# Mutating a minibinder against a MazZ domain

The binder covers a patch of the dATP/dGTP diphosphohydrolase MazZ domain-containing protein where helices meet short strands and loops. This surface mixes hydrophobic side chains with polar and charged ones. Every structure here is computed, and every binding verdict rests on prediction rather than measurement.

Target sequence: MFDTFHDHLSRQCAVGREKFGPGERTKGVMDHIRKEFDEIEAEETPDGRAEEWTDVAILGLDGLLRAVREMLRKQLSKQEVPHGINVDRGGNILGYNGEPTNDFVAAVACRMIRQKQAKNELRDFGNWRDKSEDVAIEHTRGIHD

The starting design, a 73-residue minibinder with four helices: MEELKRFLNGMDEETRKQMLLAILAYLYAKFGRDEENRREILEMERIVEGGNTKPSIVQYVVRFIEREQRRNQ

Co-folded model of the target and the binder:
């Protein structure tokens, strides 16, 4: 049972590493996503398209979670990492071996999504009514965007 | 908690900033449902994003953790 999006992502870390192995797997994840695009295009109903888009979303989140873990590992690589930093009852940000926990990785991923959404809310994408729905909509970049 | 303080205060400034933001993300995920906690965590995030990672800010984060650990005993 998933209580929050964070809890879902933490479980996804565990399942993905158990089923598909550790590591960033960027090329493998990208290859799988490309195949899912073909399935989206083949779907004739909104229900079917929603199901296939769900697969793409899970794959995108898998790629994000794996990248966040490697980002945290890089930040830690030049430190004397203490054993098990406990920041709540029964929870840690670092495991016994000094590696980021799934809960820590998932929390950082959640923050990255929040920050990206907030940034996109401020961007100027223009009026969608003037754009083809079959091409990507681009934002207007300023000197400091 | 002294170990966490030494860990954070021993980092270079750029690494400390990123690690503090990561820890605050964790605190948001675990304790952010409570409105007062959420407000406090977001304030600490604003301070750290603005570049202030002095020992007093590290201490503020540590005190938040210690308080929440006591509440969950």
């Amino acid at each position: 049972m998933f209580d929050t999006f964070h809890d879902h992502l933490s479980r996804q870390c565990a399942v993905g590493r158990e089923k598909f192995g550790p590591g960033e797997r960027t090329k493998g994840v990208m290859d799988h996503i490309r195949k899912e695009f073909d399935e989206i295009e083949a779907e004739e109903t909104p229900d079917g398209r929603a199901e296939e888009w769900t697969d793409v979303a899970i794959l995108g989140l898998d790629g994000l979670l794996r990248a966040v873990r490697e980002m945290l590992r890089k930040q830690l690589s030049k430190q004397e990492v203490p054993h098990g930093i406990n920041v709540d009852r029964g929870g840690n940000i670092l495991g016994y071996n000094g590696e980021p926990t799934n809960d820590f990785v998932a929390a950082v991923a959640c923050r990255m999504i929040r920050q990206k959404q907030a940034k996109n809310e401020l961007r100027d994408f223009g009026n969608w009514r003037d754009k083809s729905e079959d091409v990507a909509i681009e934002h207007t970049r300023g000197i400091h965007d | 908690m002294e170990e966490l303080k030494r860990f954070l205060n021993g980092m270079d400034e750029e690494t400390r900033k990123q690690m503090l933001l990561a820890i605050l993300a964790y605190l948001y995920a675990k304790f952010g449902r409570d409105e007062e906690n959420r407000r406090e965590i977001l304030e600490m995030e604003r301070i750290v994003e603005g570049g202030n990672t002095k020992p007093s800010i590290v201490q503020y984060v540590v005190r938040f953790i210690e308080r929440e650990q006591r509440r969950n005993q």

Each variant is built on the running best, initially this design, and compared with it. Mutations always belong to the binder. They come in threes, so no single one can be assigned the outcome.

## F7->W, M19->Q, I65->M

One would expect this variant to bind more weakly than the running best. In helix 1, W7 reaches target L76 but gives up P82 and I85. In helix 2, Q19 trades packing on target L76 and F104 for a hydrogen bond to Q75, while M65 in helix 4 leaves V87. Lost hydrophobic contact plausibly outweighs the gains.

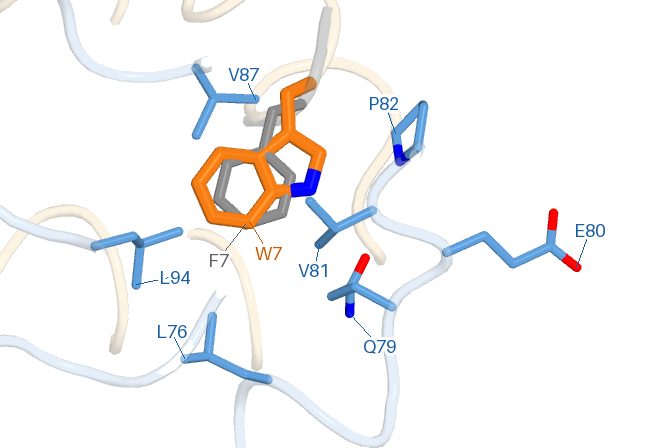
F7->W near target L76, V81 and P82, with the old side chain gray, the new one orange and target residues blue. These views use one predicted model apiece and draw its polar contacts as dashes; the description keeps to bonds found in a majority of the models.

## F7->L, A22->N, Y26->F

The predicted call: better. L7 lies against target L76, Q79 and P82. In helix 2, A22 touched only target F104, whereas N22 also reaches L72 and V108 and hydrogen-bonds to Q75. F26, lacking a hydroxyl, loses the hydrogen bond to target D88 but keeps its packing and adds N92. Fuller coverage of the target's helices may explain the gain. All three mutations carry forward.

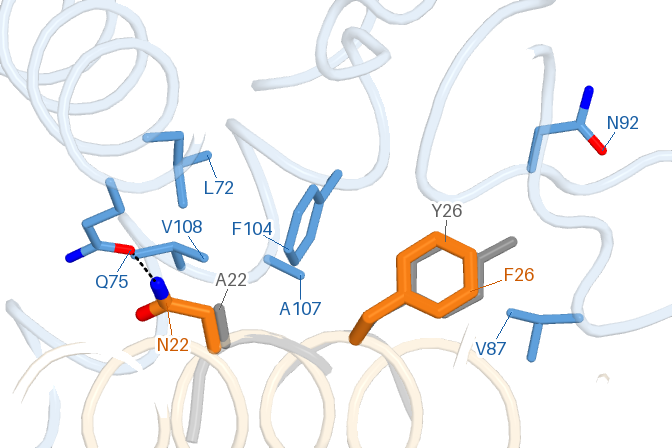
Y26->F and A22->N among target L72, Q75, V87 and F104.

## L4->Y, A29->Q, E45->D

Here the prediction is poorer binding. Y4 moves from target I85 to I93 and L94, hydrogen-bonding to the L94 backbone, and Q29 adds A107. In helix 3, however, D45 loses the salt bridge to target R111, perhaps because aspartate is shorter than glutamate.

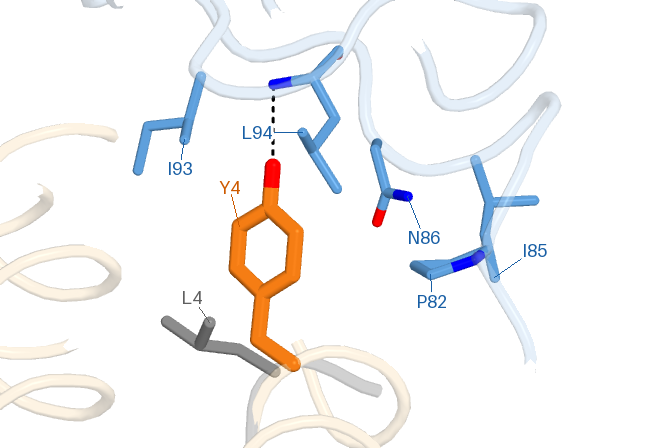
L4->Y beside target I85, I93 and L94.

## L4->Y, L27->E, K30->L

Against the target, this variant is predicted to perform far worse than the running best. Y4 again swaps target I85 for I93. Uncharged L30 cannot keep lysine's salt bridge to target D103, and E27 loses a marginal contact with V87. Binder F31 and I65 also leave V87, suggesting wider loosening along the strand.

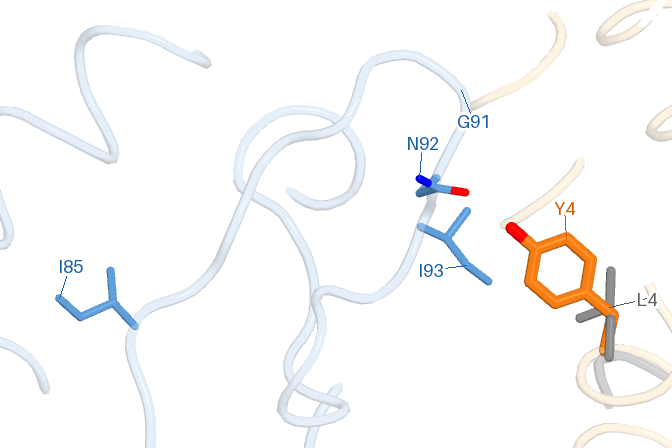
L4->Y with target I85 and I93.

## L4->Q, N72->Y, Q73->K

The computed outcome is a large loss. Q4 still touches target I85, but with a polar side chain. Near the binder's C-terminus, Y72 rests on target R89 where N72 made a backbone hydrogen bond, and K73 has no stable partner. The pose shifts, and binder E3 and L7 shed contacts.

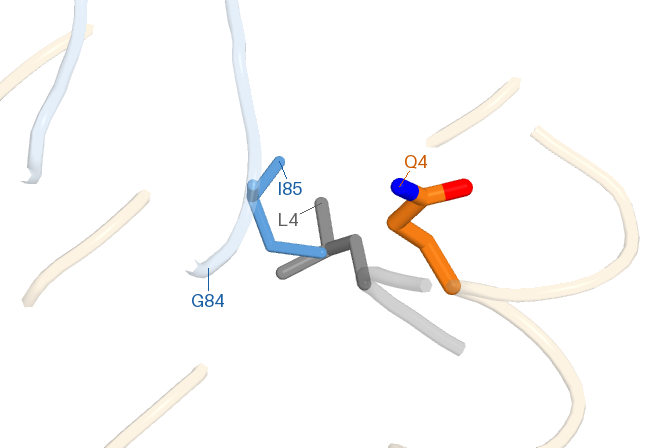
L4->Q next to target G84 and I85.

## L21->I, E35->P, I65->T

Applied to this binder, these mutations are predicted to be beneficial. I21 keeps leucine's contact with target R111, T65 keeps isoleucine's with V87, and position 35 stays off the interface. Binder Q69 gains a hydrogen bond to the target V87 backbone. The smaller threonine may let helix 4 settle against the strand, though these contacts explain little. This variant becomes the running best.

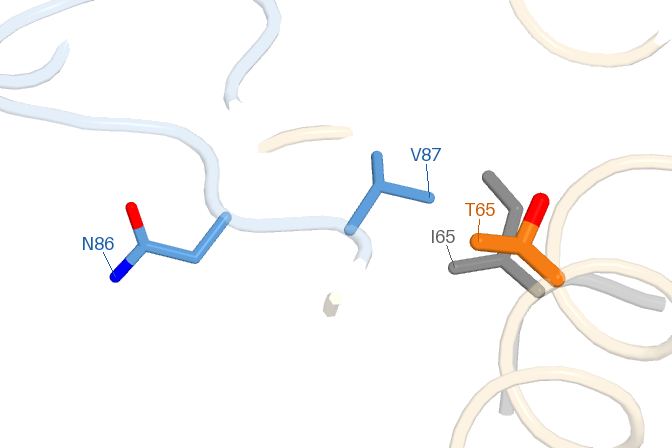
I65->T beside target N86 and V87.

## E3->M, L7->I, R33->T

Expect weaker binding from this variant. M3 lets go of target P82, and I7 holds none of leucine's contacts with L76, Q79 and P82. Isoleucine branches nearer the backbone, so shape may matter as much as hydrophobicity here. Loop residue T33 loses only glancing contacts.

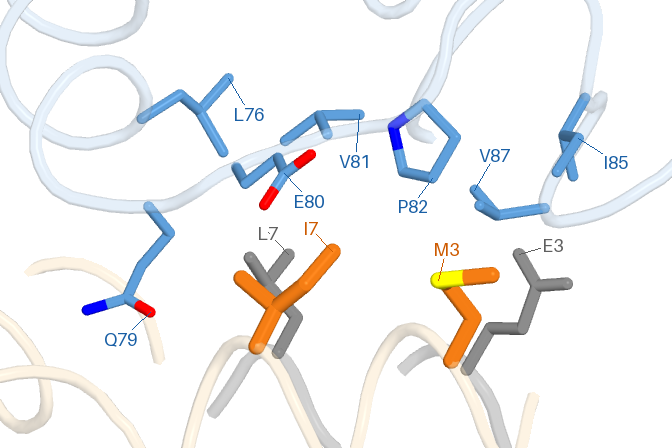
L7->I and E3->M near target L76, Q79 and P82.

## E13->P, T15->L, Q73->A

The computed call: worse. Positions 13 and 73 lack steady target contacts before and after. L15 keeps threonine's contact with target Q75 and adds Q79, and binder Q18 gains a hydrogen bond to Q75. Yet binder L7 leaves L76 and F26 leaves A107, so gains at the rim may cost packing elsewhere.

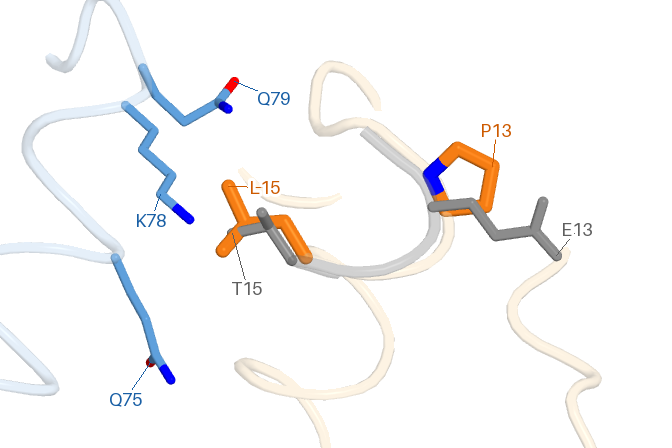
T15->L and E13->P with target Q75, K78 and Q79.

## G10->V, M19->R, A29->Y

This variant is modelled as binding much worse, with no reliable pose. In the running best, G10 grazes target Q79, M19 lies on Q75, L76 and F104, and A29 meets H6. Charge at a largely hydrophobic site or bulk in tight spaces could be responsible.

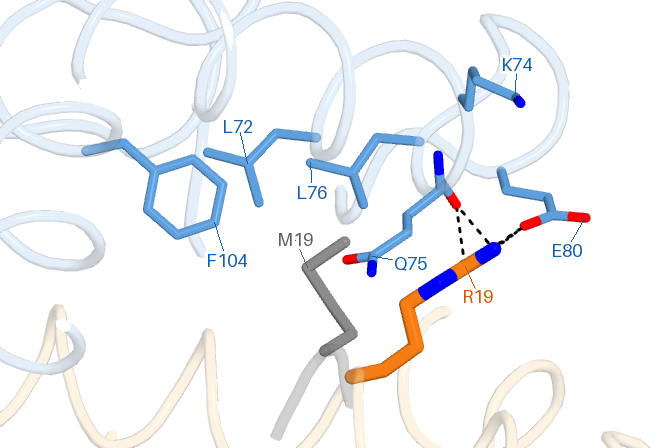
M19->R near target Q75, L76 and F104.

## T15->Q, I23->V, A25->M

Against the target, predicted performance falls far below the running best. The binder cannot be placed with confidence, so only the old contacts are known: T15 with target Q75, I23 with I93, and A25 with R111. Valine shortens the reach toward I93, while methionine may overfill alanine's space.

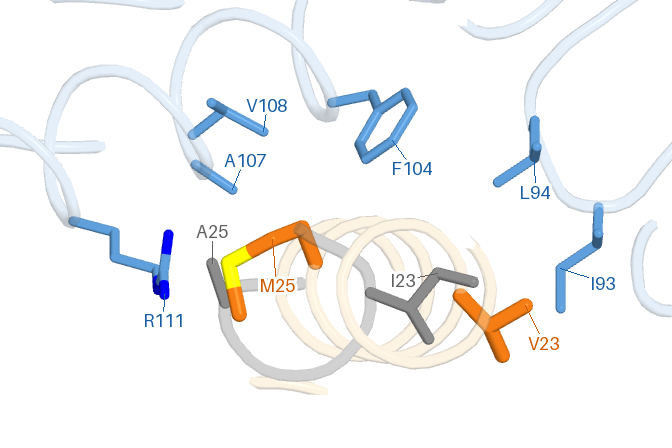
A25->M and I23->V among target I93, A107, V108 and R111.

## L7->I, M19->E, Y28->N

The predicted outcome for target engagement is a steep decline. I7 again finds no steady partner. Charged E19 only brushes target Q75 and L76 and leaves F104. N28 hardly reaches target R114, which tyrosine's broad ring lay against. Each mutation removes packing, a likely reason for the decline.

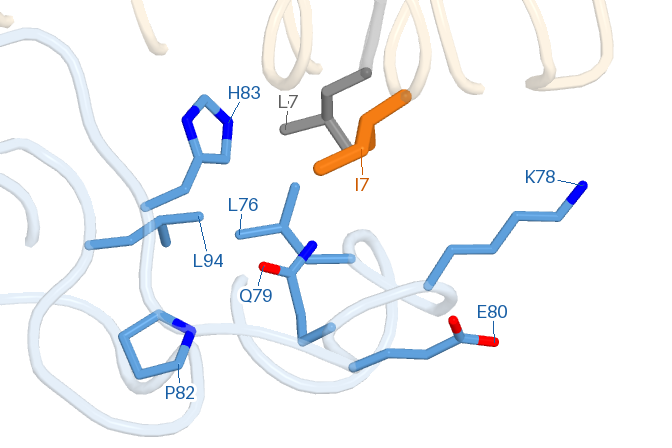
L7->I near target L76, Q79 and P82.

## M11->I, E45->R, Q69->E

These mutations are predicted to be strongly detrimental. Loop residue I11 abandons target Q79. R45 puts a positive charge beside target R111, replacing a salt bridge with probable repulsion. E69 loses glutamine's hydrogen bonds to the target N86 and V87 backbone; a carboxylate cannot donate to backbone carbonyls as an amide can.

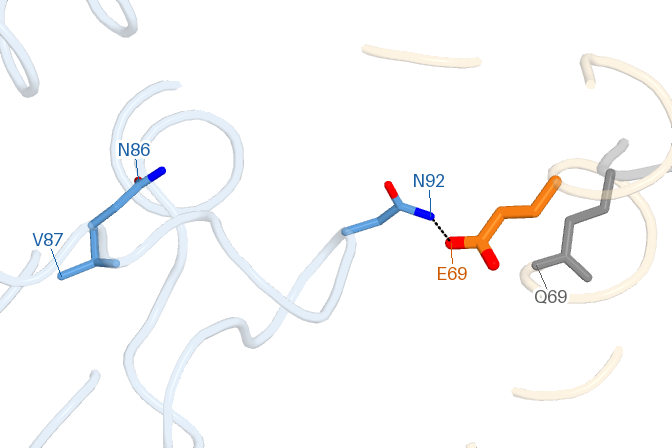
Q69->E beside target N86, V87 and N92.

## L4->V, L7->F, L27->F

One would expect much weaker binding than with the running best. The shorter V4 scarcely reaches target I85, and binder E3 leaves P82. However, F7 keeps leucine's partners and adds I85, while F27 firms up contact with V87. The contacts do not account for so large a drop.

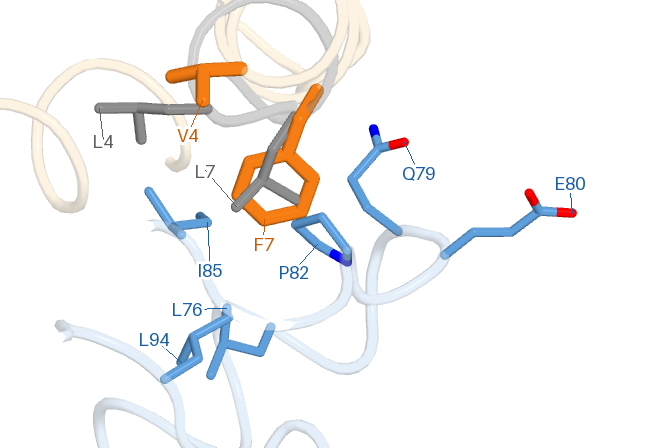
L7->F and L4->V with target L76, Q79, P82 and I85.

## M1->H, I23->L, A29->M

The predicted call: far worse. H1 loses a faint contact with target N86, L23 retains I93, and M29 adds A107 to H6. Binder L7 slips off target L76. These modest changes leave the result largely unexplained, although crowding at position 29 would also fit the glutamine and tyrosine variants.

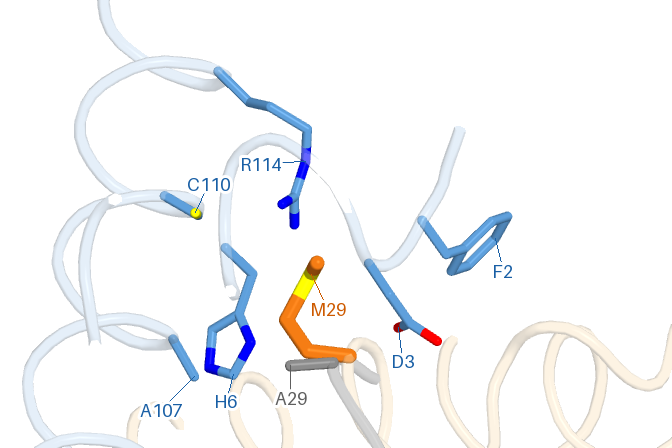
A29->M among target F2, H6 and A107.

## E3->N, A25->K, R33->Q

Here the modelled binding is much poorer, and no trustworthy pose emerges. Previously, E3 rested on target P82, A25 on R111, and R33 skimmed F2 and T4. Lysine would bring positive charge and bulk toward R111. Since the methionine variant also lacks a reliable pose, bulk is the shared suspect.

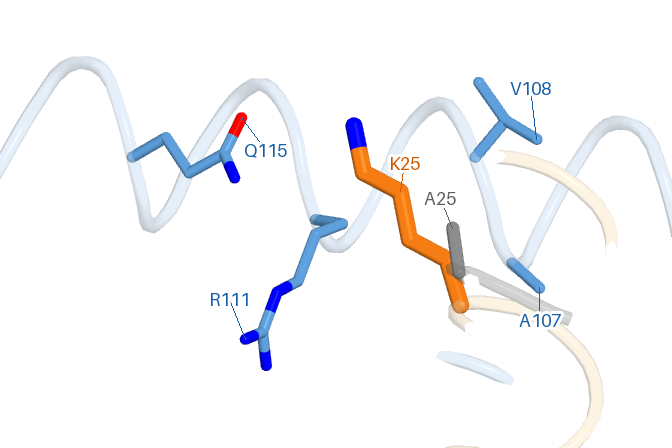
A25->K near target V108, R111 and Q115.

## L7->F, N22->F, F26->Y

Against the target, this variant is expected to perform worse than the running best. F7 gains target I85 but loses L76. F22 adds M71 but cannot hydrogen-bond to Q75, which binder T15 and M19 also leave. Y26 regains its hydrogen bond to target D88 while losing G91 and N92. Losing the cluster around Q75 may outweigh these gains.

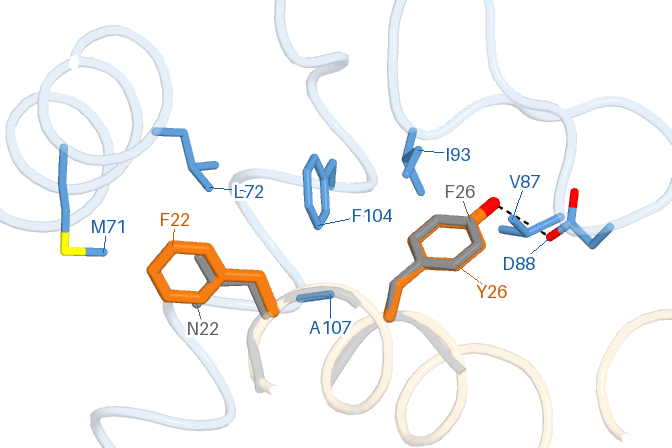
F26->Y and N22->F among target M71, L72, D88 and F104.

## Y28->R, R33->M, E45->P

The computed outcome is a heavy loss. R28 still lies against target R114, but now pairs like charges. P45 gives up the salt bridge to target R111 and may disturb helix 3, while M33 loses only slight contacts. The binder probably complements these arginines less well.

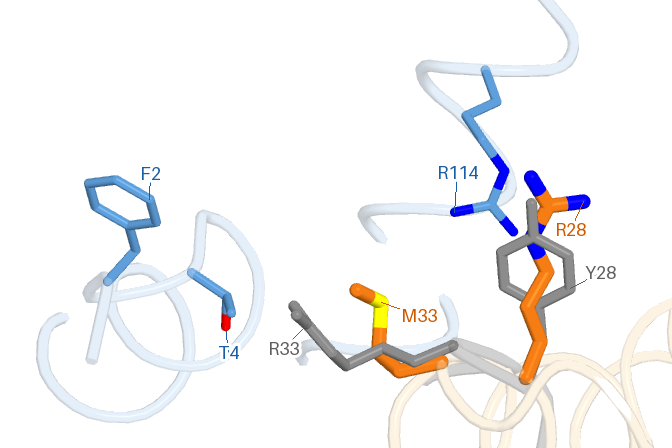
Y28->R and R33->M with target F2, T4 and R114.

## E3->P, M11->N, K30->D

Applied to this binder, these mutations are predicted to be very harmful, leaving no dependable pose. They replace E3 on target P82, M11 on Q79, and K30 in its salt bridge with D103. Aspartate would face another negative charge there, and proline could alter the start of helix 1.

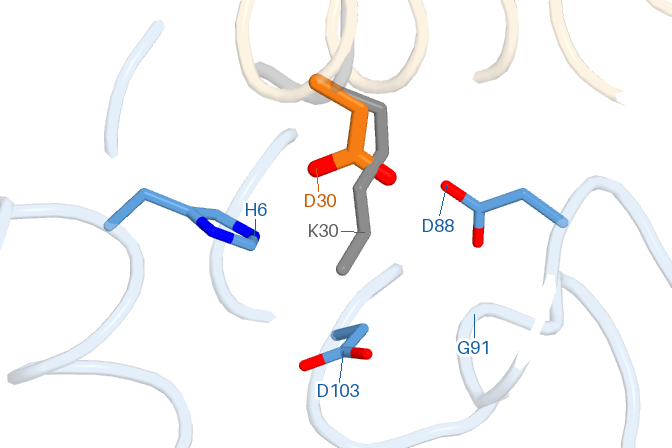
K30->D, laid onto the earlier design's pose, near target H6, D88 and D103.

## I23->F, Y28->R, E45->Q

Expect this variant to bind more weakly. F23 keeps target I93 and reaches V87, which binder T65 leaves. R28 again sets positive charge beside target R114, and neutral Q45 only grazes R111. Poorer charge matching is a plausible cause.

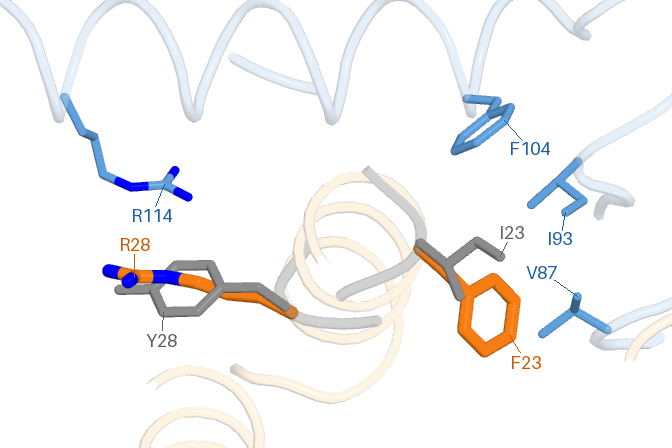
I23->F and Y28->R with target V87, I93 and R114.

## The resulting design

The best design overall carries F7->L, L21->I, A22->N, Y26->F, E35->P and I65->T. Its modelled interface is confident, and it is predicted to bind better than the start.

Its sequence: MEELKRLLNGMDEETRKQMLINILAFLYAKFGRDPENRREILEMERIVEGGNTKPSIVQYVVRFTEREQRRNQ

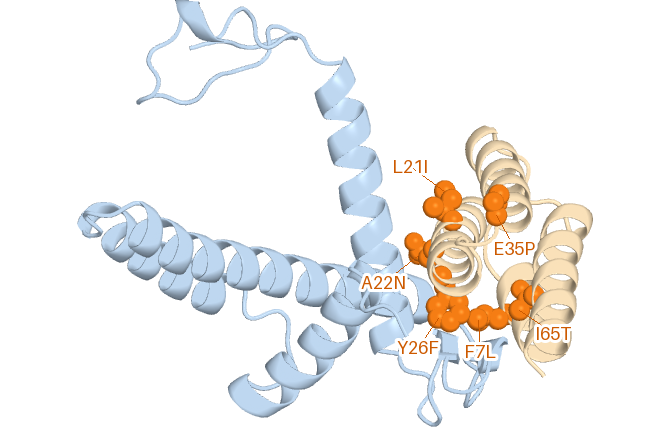
The whole final complex, target pale blue and binder pale orange, with side chains that differ from the start as orange spheres.

## What this target wants

The predictions favor an interface centred on binder helix 2, though grouped mutations make each preference an inference. F26 spreads its ring across target V87, I93, F104 and A107, flanked by hydrophobic M19 on L76 and F104 and I23 on I93. N22 combines packing with a hydrogen bond to target Q75. Small alanines suit positions 25 and 29.

In helix 1, the predictions favor leucines at 4 and 7, against target I85 and the L76, Q79 and P82 patch. In helix 4, they favor a compact T65 beside target V87 and an amide at Q69 for the strand's backbone. Charges should complement the target: K30 opposite D103, and E45 and E49 opposite R111, with uncharged Y28 against R114.

They disfavor like charges at these sites, polar replacements for M19, isoleucine or large rings at 7, and bulk at 25 or 29. Added contacts alone do not guarantee better predicted binding.